# Fitting a nanobody to the putative isomerase YddE

The target, putative isomerase YddE from Oxalobacteraceae: MIVHLLKCFGAEPGGGNAALVVENDGGSEAERQRFARERQVSACVFIDRQADGMVVLDYFYPHTRSPLCLHATLAAAHVLLTPPGAPATLTVTTAMRGQALQLLRSAEGLFISLAPQPAPAVTVEKYVPSELMGQHMQLLSPPVVASVGSPKLLLEVADRTTLRALRPNLELIADWSALHQVSGCYAYCRTGNNTYEGRNFNHLDPAQEDSATGVAAGALAWHLQRSLSLHQGHVTQQPCLIEVQYSRGEIRVGGMVQGST

The starting binder, a 123-residue nanobody: ELQLVESGGGLVQAGGSLTVSCAASGFIFSDYFMGWSRQAPGKERELVAAILANGRAVYADTVKGRFTISRDNAKNTLYLQMNSLKPEDTAMYYCAAWFDGSASGDGEGFRYWGQGTQVTVSG

Predicted structure:
Amino acid sequence: MIVHLLKCFGAEPGGGNAALVVENDGGSEAERQRFARERQVSACVFIDRQADGMVVLDYFYPHTRSPLCLHATLAAAHVLLTPPGAPATLTVTTAMRGQALQLLRSAEGLFISLAPQPAPAVTVEKYVPSELMGQHMQLLSPPVVASVGSPKLLLEVADRTTLRALRPNLELIADWSALHQVSGCYAYCRTGNNTYEGRNFNHLDPAQEDSATGVAAGALAWHLQRSLSLHQGHVTQQPCLIEVQYSRGEIRVGGMVQGST
Amino acid sequence: ELQLVESGGGLVQAGGSLTVSCAASGFIFSDYFMGWSRQAPGKERELVAAILANGRAVYADTVKGRFTISRDNAKNTLYLQMNSLKPEDTAMYYCAAWFDGSASGDGEGFRYWGQGTQVTVSG
Repeated sequence: MIVHLLKCFGAEPGGGNAALVVENDGGSEAERQRFARERQVSACVFIDRQADGMVVLDYFYPHTRSPLCLHATLAAAHVLLTPPGAPATLTVTTAMRGQALQLLRSAEGLFISLAPQPAPAVTVEKYVPSELMGQHMQLLSPPVVASVGSPKLLLEVADRTTLRALRPNLELIADWSALHQVSGCYAYCRTGNNTYEGRNFNHLDPAQEDSATGVAAGALAWHLQRSLSLHQGHVTQQPCLIEVQYSRGEIRVGGMVQGST
Repeated sequence: ELQLVESGGGLVQAGGSLTVSCAASGFIFSDYFMGWSRQAPGKERELVAAILANGRAVYADTVKGRFTISRDNAKNTLYLQMNSLKPEDTAMYYCAAWFDGSASGDGEGFRYWGQGTQVTVSG
């Protein structure tokens, strides 16, 4: 059994969301779940290499198995595509759903190819953003739900000062999200020509705010129809940078992957 | 392995009441959002009620005041009490479980579904 501790989407050396990548464990689902529970890393991904050459990814949070986890997939891509002689592209499947994923290594780094998904048809009443955020909201564009795997209510605010000061009503966000089948809110602002900053709100405990939300970055790039660089994690003190390539209706989400010793 | 098994469906007269239940196994029940969706013939599946991990209940406007969702963590069972039933409530009712996303926010928004239980409201 080989275990890699990697950090994904870090904007600085040593930063990012942690993932464990496990090779050659031979374990059952129950043993893998126990492994994830005992390690308490935000995500574990197990790489299964089948006899026919197929690569299968199996994802575990400490408390449940997951059909897909984007930053853990990026960590797996590092293990699979960066050794000498490794291919530049690889199609893998997920254990729970048999979903095909394309992993890519290029001059720009490691990327995961995502397809846009139909978003739930949600009419967002004018008062909803202010209620969810627990303050008067003056959005720069109409709120919209977009998805590349996890539907997000996208909320454009004026600047990073406004964004970083948000203290949303997390319980109302959870209620609204459950009812409309949306995975929370993503508040963002433009900070440069193709540069943005964002915050993800799909948690009930403020201490659980995500430092990097790749599926939200992908949803935003699809909505805007453009490539972008997305900064996240200022308020979590874990600065992250997500790179999104938009080309010909395809979304590729990538970022730095680094070992932690 | 995660399993959701619905029961309690059947035929009921308009204005009547019915309780459907969902037995859950293979996961930590209290960590999940749980809910009921329904699918009428020729219609898309819609969420009618959910109970969040913190115990809060939410309802679609079409059932608010008539339906009550609850869960028993000791029995790993989700309930939907349906009162004042209308012919429009006729559907296959599915138990659902989904993760609240607090671990990373980067997971796919996914749902586990049961096989469903039929509720038919006549008259």

The site has two main parts. A target helix carrying E171, A174, D175, A178 and L179 meets the nanobody's CDR2 and nearby side chains. The long CDR3 follows a target loop from Y61 to L68 and reaches the backbone of target H71, G214 and V215.

Residues belong to the binder unless marked as the target's, and numbering is sequential along each chain, with no antibody scheme. All structures and changes in binding here are computed predictions, and none has been checked by measurement. Each mutant is built on the running best and compared with it.

## CDR1 and the middle of CDR3

Y32V with G101N makes predicted binding weaker. In the starting design, Y32 rests against target T64 and hydrogen-bonds to it, while G101 only grazes target N202. Valine cannot make a side-chain hydrogen bond, which may matter, but the mutant has no reliable model and either substitution could be responsible.

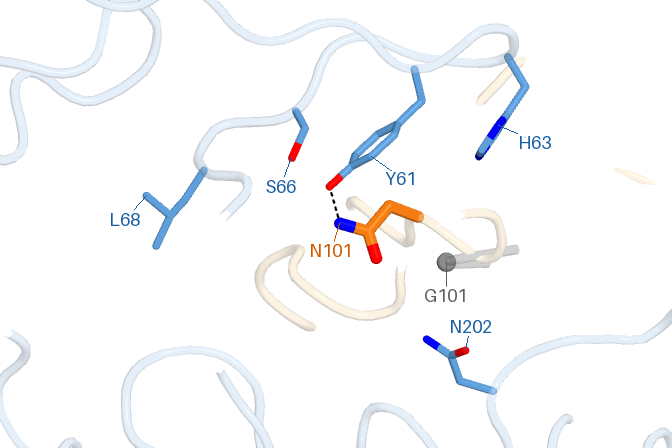
G101N near target Y61, H63 and N202, with the old side chain in gray, the new one in orange and target residues in blue. These views use one predicted model apiece and draw its polar contacts as dashes; a bond that most other predictions lack is treated as absent in the text.

If D106G were made, binding would probably be compromised. D106 sits against target L70 and T213 and hydrogen-bonds to the backbone of target H71, G214 and V215. Backbone NH groups are good partners for a carboxylate, and glycine has no side chain to offer them. That is the likely cost, though the mutant's pose is uncertain.

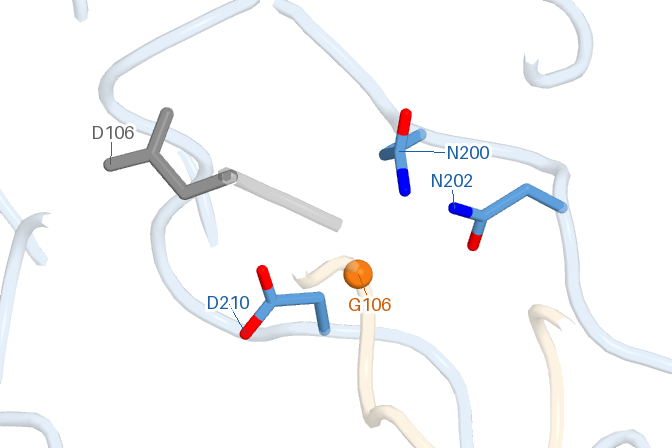
D106G, with the old binder laid onto the new pose, near target N200, N202 and D210.

## Along the target helix

With V58P and R111Y, the binder is predicted to hold the target far more firmly. V58 in CDR2 lies against target D175, and proline keeps that contact while adding target L179. In CDR3, R111 brushes target A178 and Q181, whereas tyrosine brushes only the latter. Elsewhere, target Y61 trades a contact with A103 for a hydrogen bond to the G107 backbone.

A closer nonpolar fit against the helix is a plausible explanation, but neither substitution is tested alone. Both enter the running best.

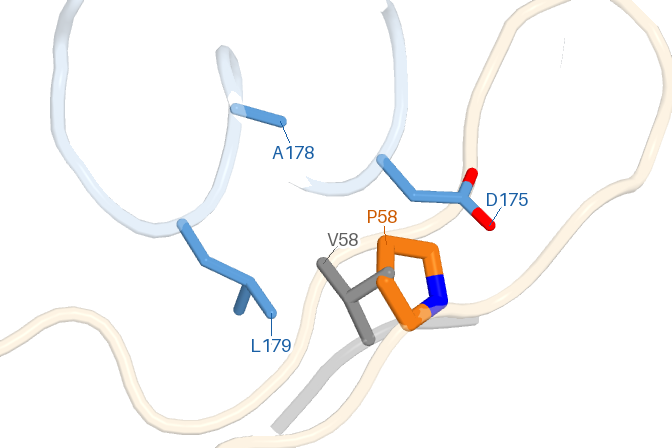
V58P beside target D175, A178 and L179.

## Around target Y61 and T64

For G101T, the predicted consequence is a loss in binding. Glycine lightly touches target Y61, and threonine lightly touches target N202 instead. W98 and S104 gain contacts, but D106 loses its hydrogen bonds to the backbone of target L70 and V215. A branched side chain at 101 may reshape CDR3 enough to disturb residues further along.

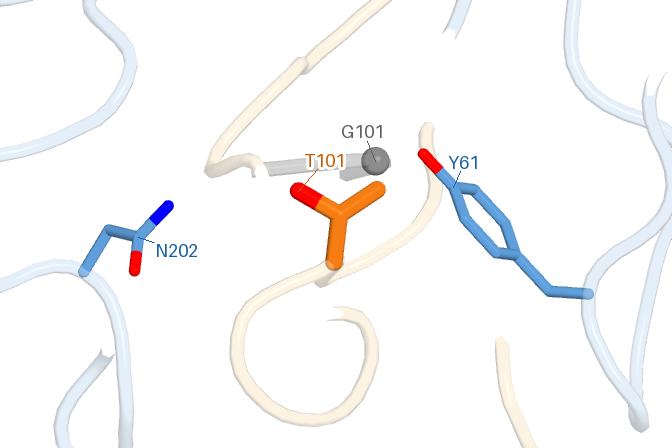
G101T with target Y61 and N202.

Y32T is expected to weaken the complex greatly. In the running best, this CDR1 tyrosine only skims target T64, and the mutant cannot be placed with confidence, so the contacts do not explain so large a loss. The ring may help support the neighboring binder loops.

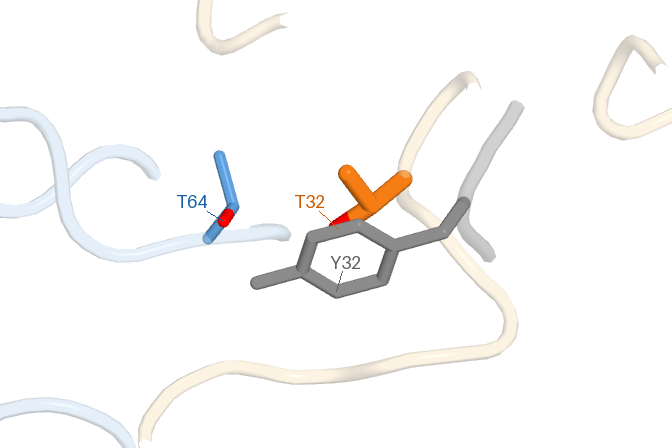
Y32T beside target T64.

F99L with S102R makes modelled binding weaker. F99 lies across target H63 and T64, and the smaller leucine keeps only the threonine contact. S102 grazes target N202, while arginine also reaches target H63 and Q208 without settling against any of them. The pair seems to trade useful aromatic packing for glancing contacts.

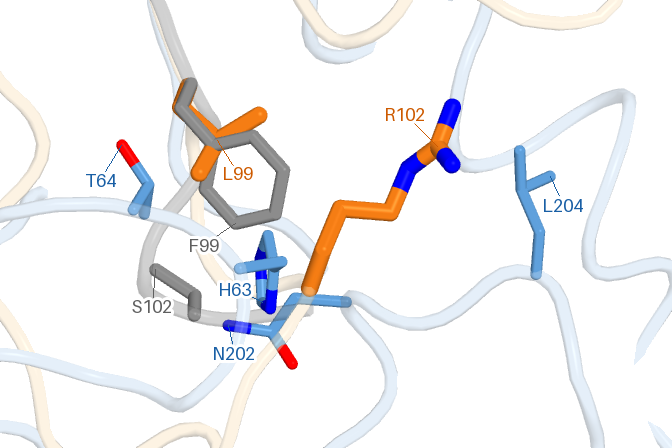
F99L and S102R, with the old binder laid onto the new pose, near target H63, T64, N202 and L204.

## The flanks of CDR3

If G109L and F110E were made, binding would probably be much improved. G109 offers a backbone hydrogen bond to target R97. Leucine instead bonds backbone to backbone with target G149 and nestles against target P151, V182 and S183. F110 touches target P67, M96 and R97, while glutamate keeps the proline contact and forms a salt bridge with the arginine.

W98 also gains contact with target A178, though E108 loses its backbone bond to target L68. Added nonpolar packing and a complementary charge could each contribute, and both substitutions join the running best.

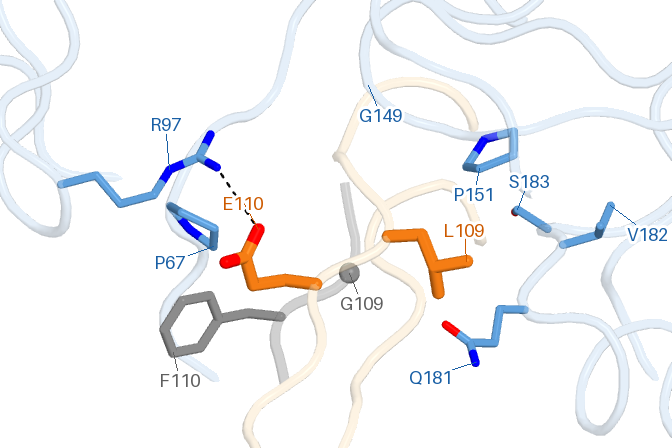
G109L and F110E among target P67, R97, G149, P151, V182 and S183.

With W98L, the binder is predicted to hold the target far less firmly. Tryptophan reaches target A178, whereas leucine finds no lasting contact. Its neighbors suffer too: F99 leaves target Y61, and D100 loses contacts with target S183 and N202. The large ring probably both spans the gap to the helix and braces the start of CDR3.

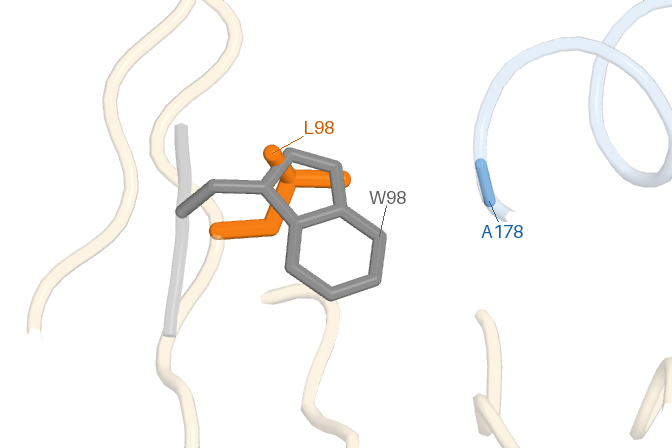
W98L beside target A178.

## The acidic patch and the target loops

For R56K with S102Y, the computed result is a large loss in binding. R56 in CDR2 forms salt bridges with target E171 and D175. In this running best, S102 hydrogen-bonds to target S150, K152, S183 and N202. Lysine keeps the charge but lacks arginine's broad, forked tip, and tyrosine may be too bulky for serine's polar niche. No trustworthy pose emerges, and the two effects cannot be separated.

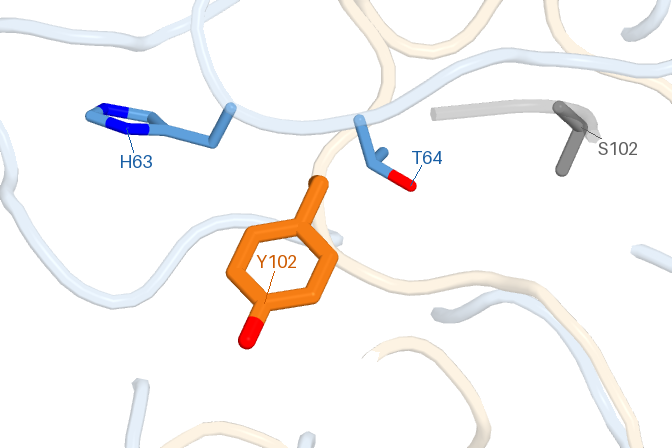
S102Y, with the old binder laid onto the new pose, near target H63 and T64.

Y32R with G101S is expected to weaken the complex sharply. Arginine, like tyrosine, only grazes target T64. At 101, a backbone hydrogen bond to target Y61 gives way to a serine bond to target S66. F33 and D100 gain contact with target H203, but F99 comes away from target Y61 and T64. The new contacts apparently fail to repay the rearrangement.

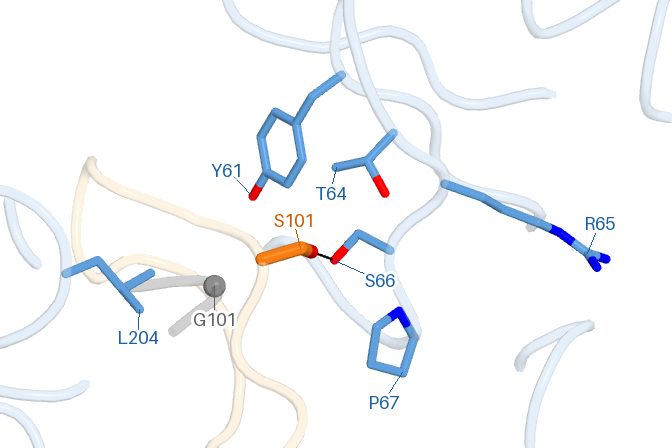
G101S near target Y61, T64, S66 and L204.

## The stretch from 105 to 108

G107K makes predicted binding stronger. Lysine keeps glycine's backbone hydrogen bond to target Y61 and adds packing against target Y61 and S66. Next door, E108 gains contacts with target S66 and P67, although F99 and D100 give up some of theirs. No salt bridge appears for the lysine, so the benefit probably comes from its long hydrocarbon stem. G107K is carried into the running best.

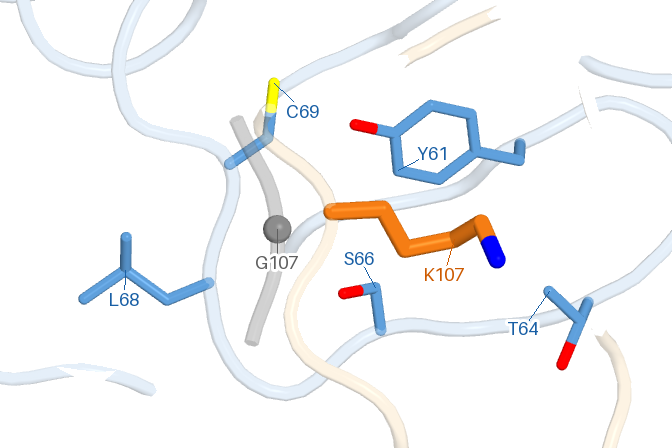
G107K among target Y61, S66, L68 and C69.

If D106F and E108K were made, binding would probably be badly compromised. Phenylalanine fits against target L70, T213, G214 and V215 but makes none of aspartate's hydrogen bonds. At 108, the salt bridge to target R97 and the backbone bonds to target S66 and L68 disappear, leaving lysine against target G149 alone. Both substitutions remove an acid from a setting that suits it, so either could drive the loss.

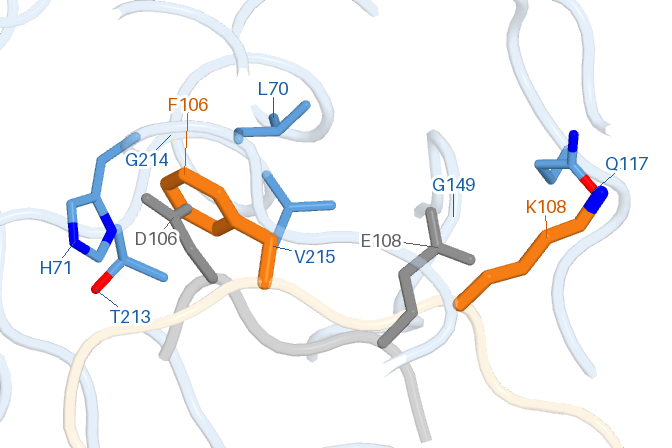
D106F and E108K with target L70, H71, G149, T213, G214 and V215.

With G105R, the modelled binder holds the target far less firmly. The glycine backbone hydrogen-bonds to target D210. Arginine forms a salt bridge with that same residue, and its backbone bonds to target Y61 instead. Meanwhile, S104 loses its packing against target Y61, as does D106 against target T213. Making room for arginine seems to cost more than the charge pair returns.

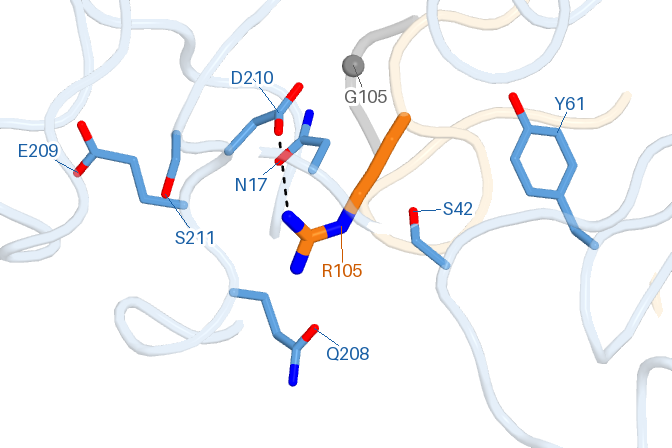
G105R near target Y61, Q208, E209 and D210.

## CDR2, CDR1 and the base of CDR3

L52N with Y59W brings a large predicted loss in binding. Both sit in CDR2, where L52 rests on target A174 and Y59 only skims target L179. A polar asparagine may be a poor partner for alanine's methyl group, or tryptophan may be hard to accommodate. The mutant has no dependable pose to help decide.

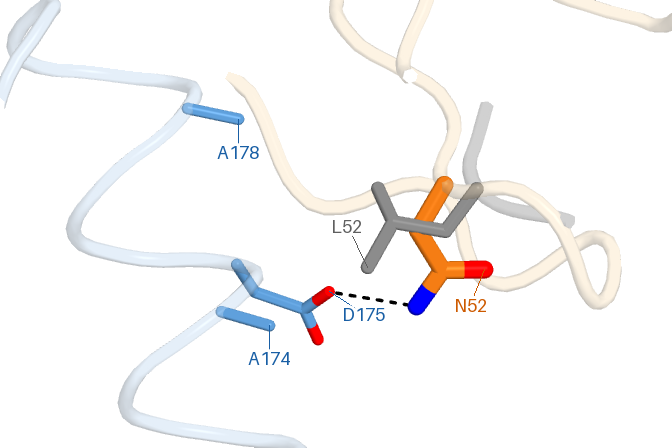
L52N beside target A174, D175 and A178.

Y32R with Y112F is expected to weaken the complex severely. Here Y32 hydrogen-bonds to target T64, while Y112 at the base of CDR3 just brushes target M96. The new contacts cannot be modelled reliably. The result fits the other losses on replacing Y32, though Y112F may contribute.

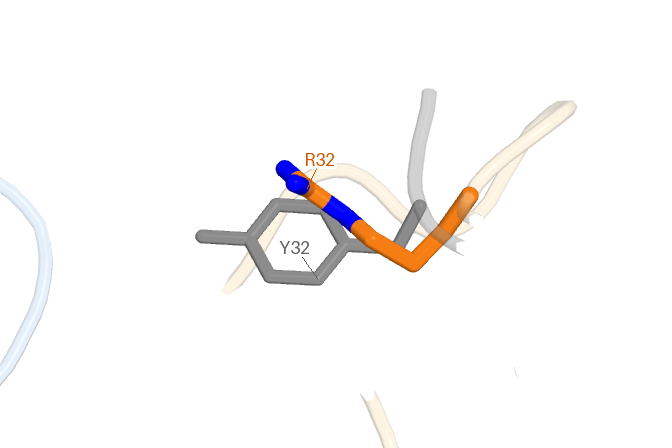
Y32R, with the old binder laid onto the new pose and no target residue close enough to draw.

## The pocket at target H71 and G214

D106E makes predicted binding much weaker. Glutamate still bonds to the backbone of target H71 and G214, but loses aspartate's bonds to target V215 and the target H71 side chain, along with packing against target L70. G105 also loses its bond to target D210, and K107 its contact with target S66. Since the charge is unchanged, the extra methylene probably pushes the loop out of position.

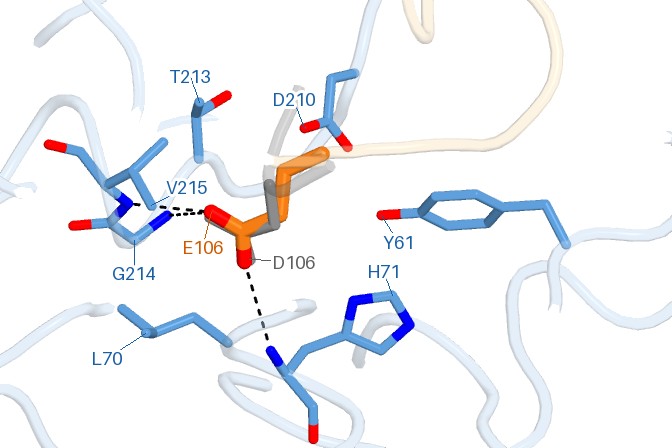
D106E among target L70, H71, D210, T213, G214 and V215.

## The whole interface

The best design overall carries V58P, G107K, G109L, F110E and R111Y. It is predicted to bind far better than the start, and its interface is modelled with confidence.

Its sequence: ELQLVESGGGLVQAGGSLTVSCAASGFIFSDYFMGWSRQAPGKERELVAAILANGRAPYADTVKGRFTISRDNAKNTLYLQMNSLKPEDTAMYYCAAWFDGSASGDKELEYYWGQGTQVTVSG

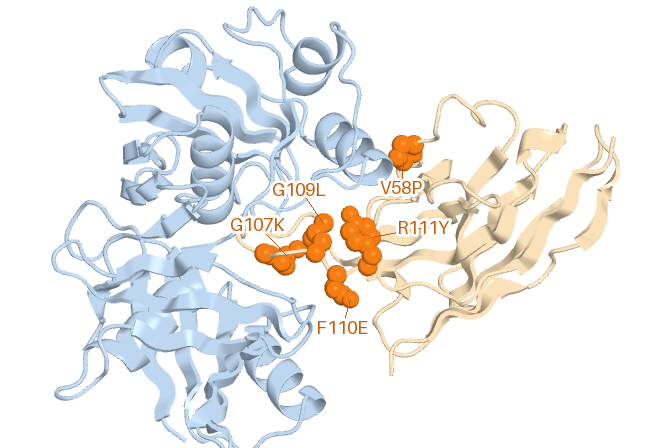
The final complex, with the target in pale blue, the binder in pale orange and side chains that differ from the start as orange spheres.

The predictions favor a CDR3 anchored by aspartate at 106, whose short acidic side chain meets the backbone of target H71, G214 and V215. Beside it, they favor glycine at 105, lysine at 107 lying along target Y61 and S66, and glutamates at 108 and 110 paired with target R97. Leucine at 109 arrives only together with E110, and its early packing does not persist in the final model, so its own role is uncertain.

Along the target helix, the favored design places nonpolar L52, P58 and W98 against target A174, L179 and A178 respectively, with R56 facing the acidic target E171 and D175. Y111 rests on target Q181, and the aromatic Y32 and F99 meet the target loop at T64. Of these, only W98 and Y32 are tested by single substitutions.

The predictions argue against shrinking those two aromatics, lengthening or removing the acid at 106, and replacing the glycines at 101 and 105. On the less direct evidence of paired substitutions, they also discourage bulk at 102, a polar residue at 52 and a positive charge at 108.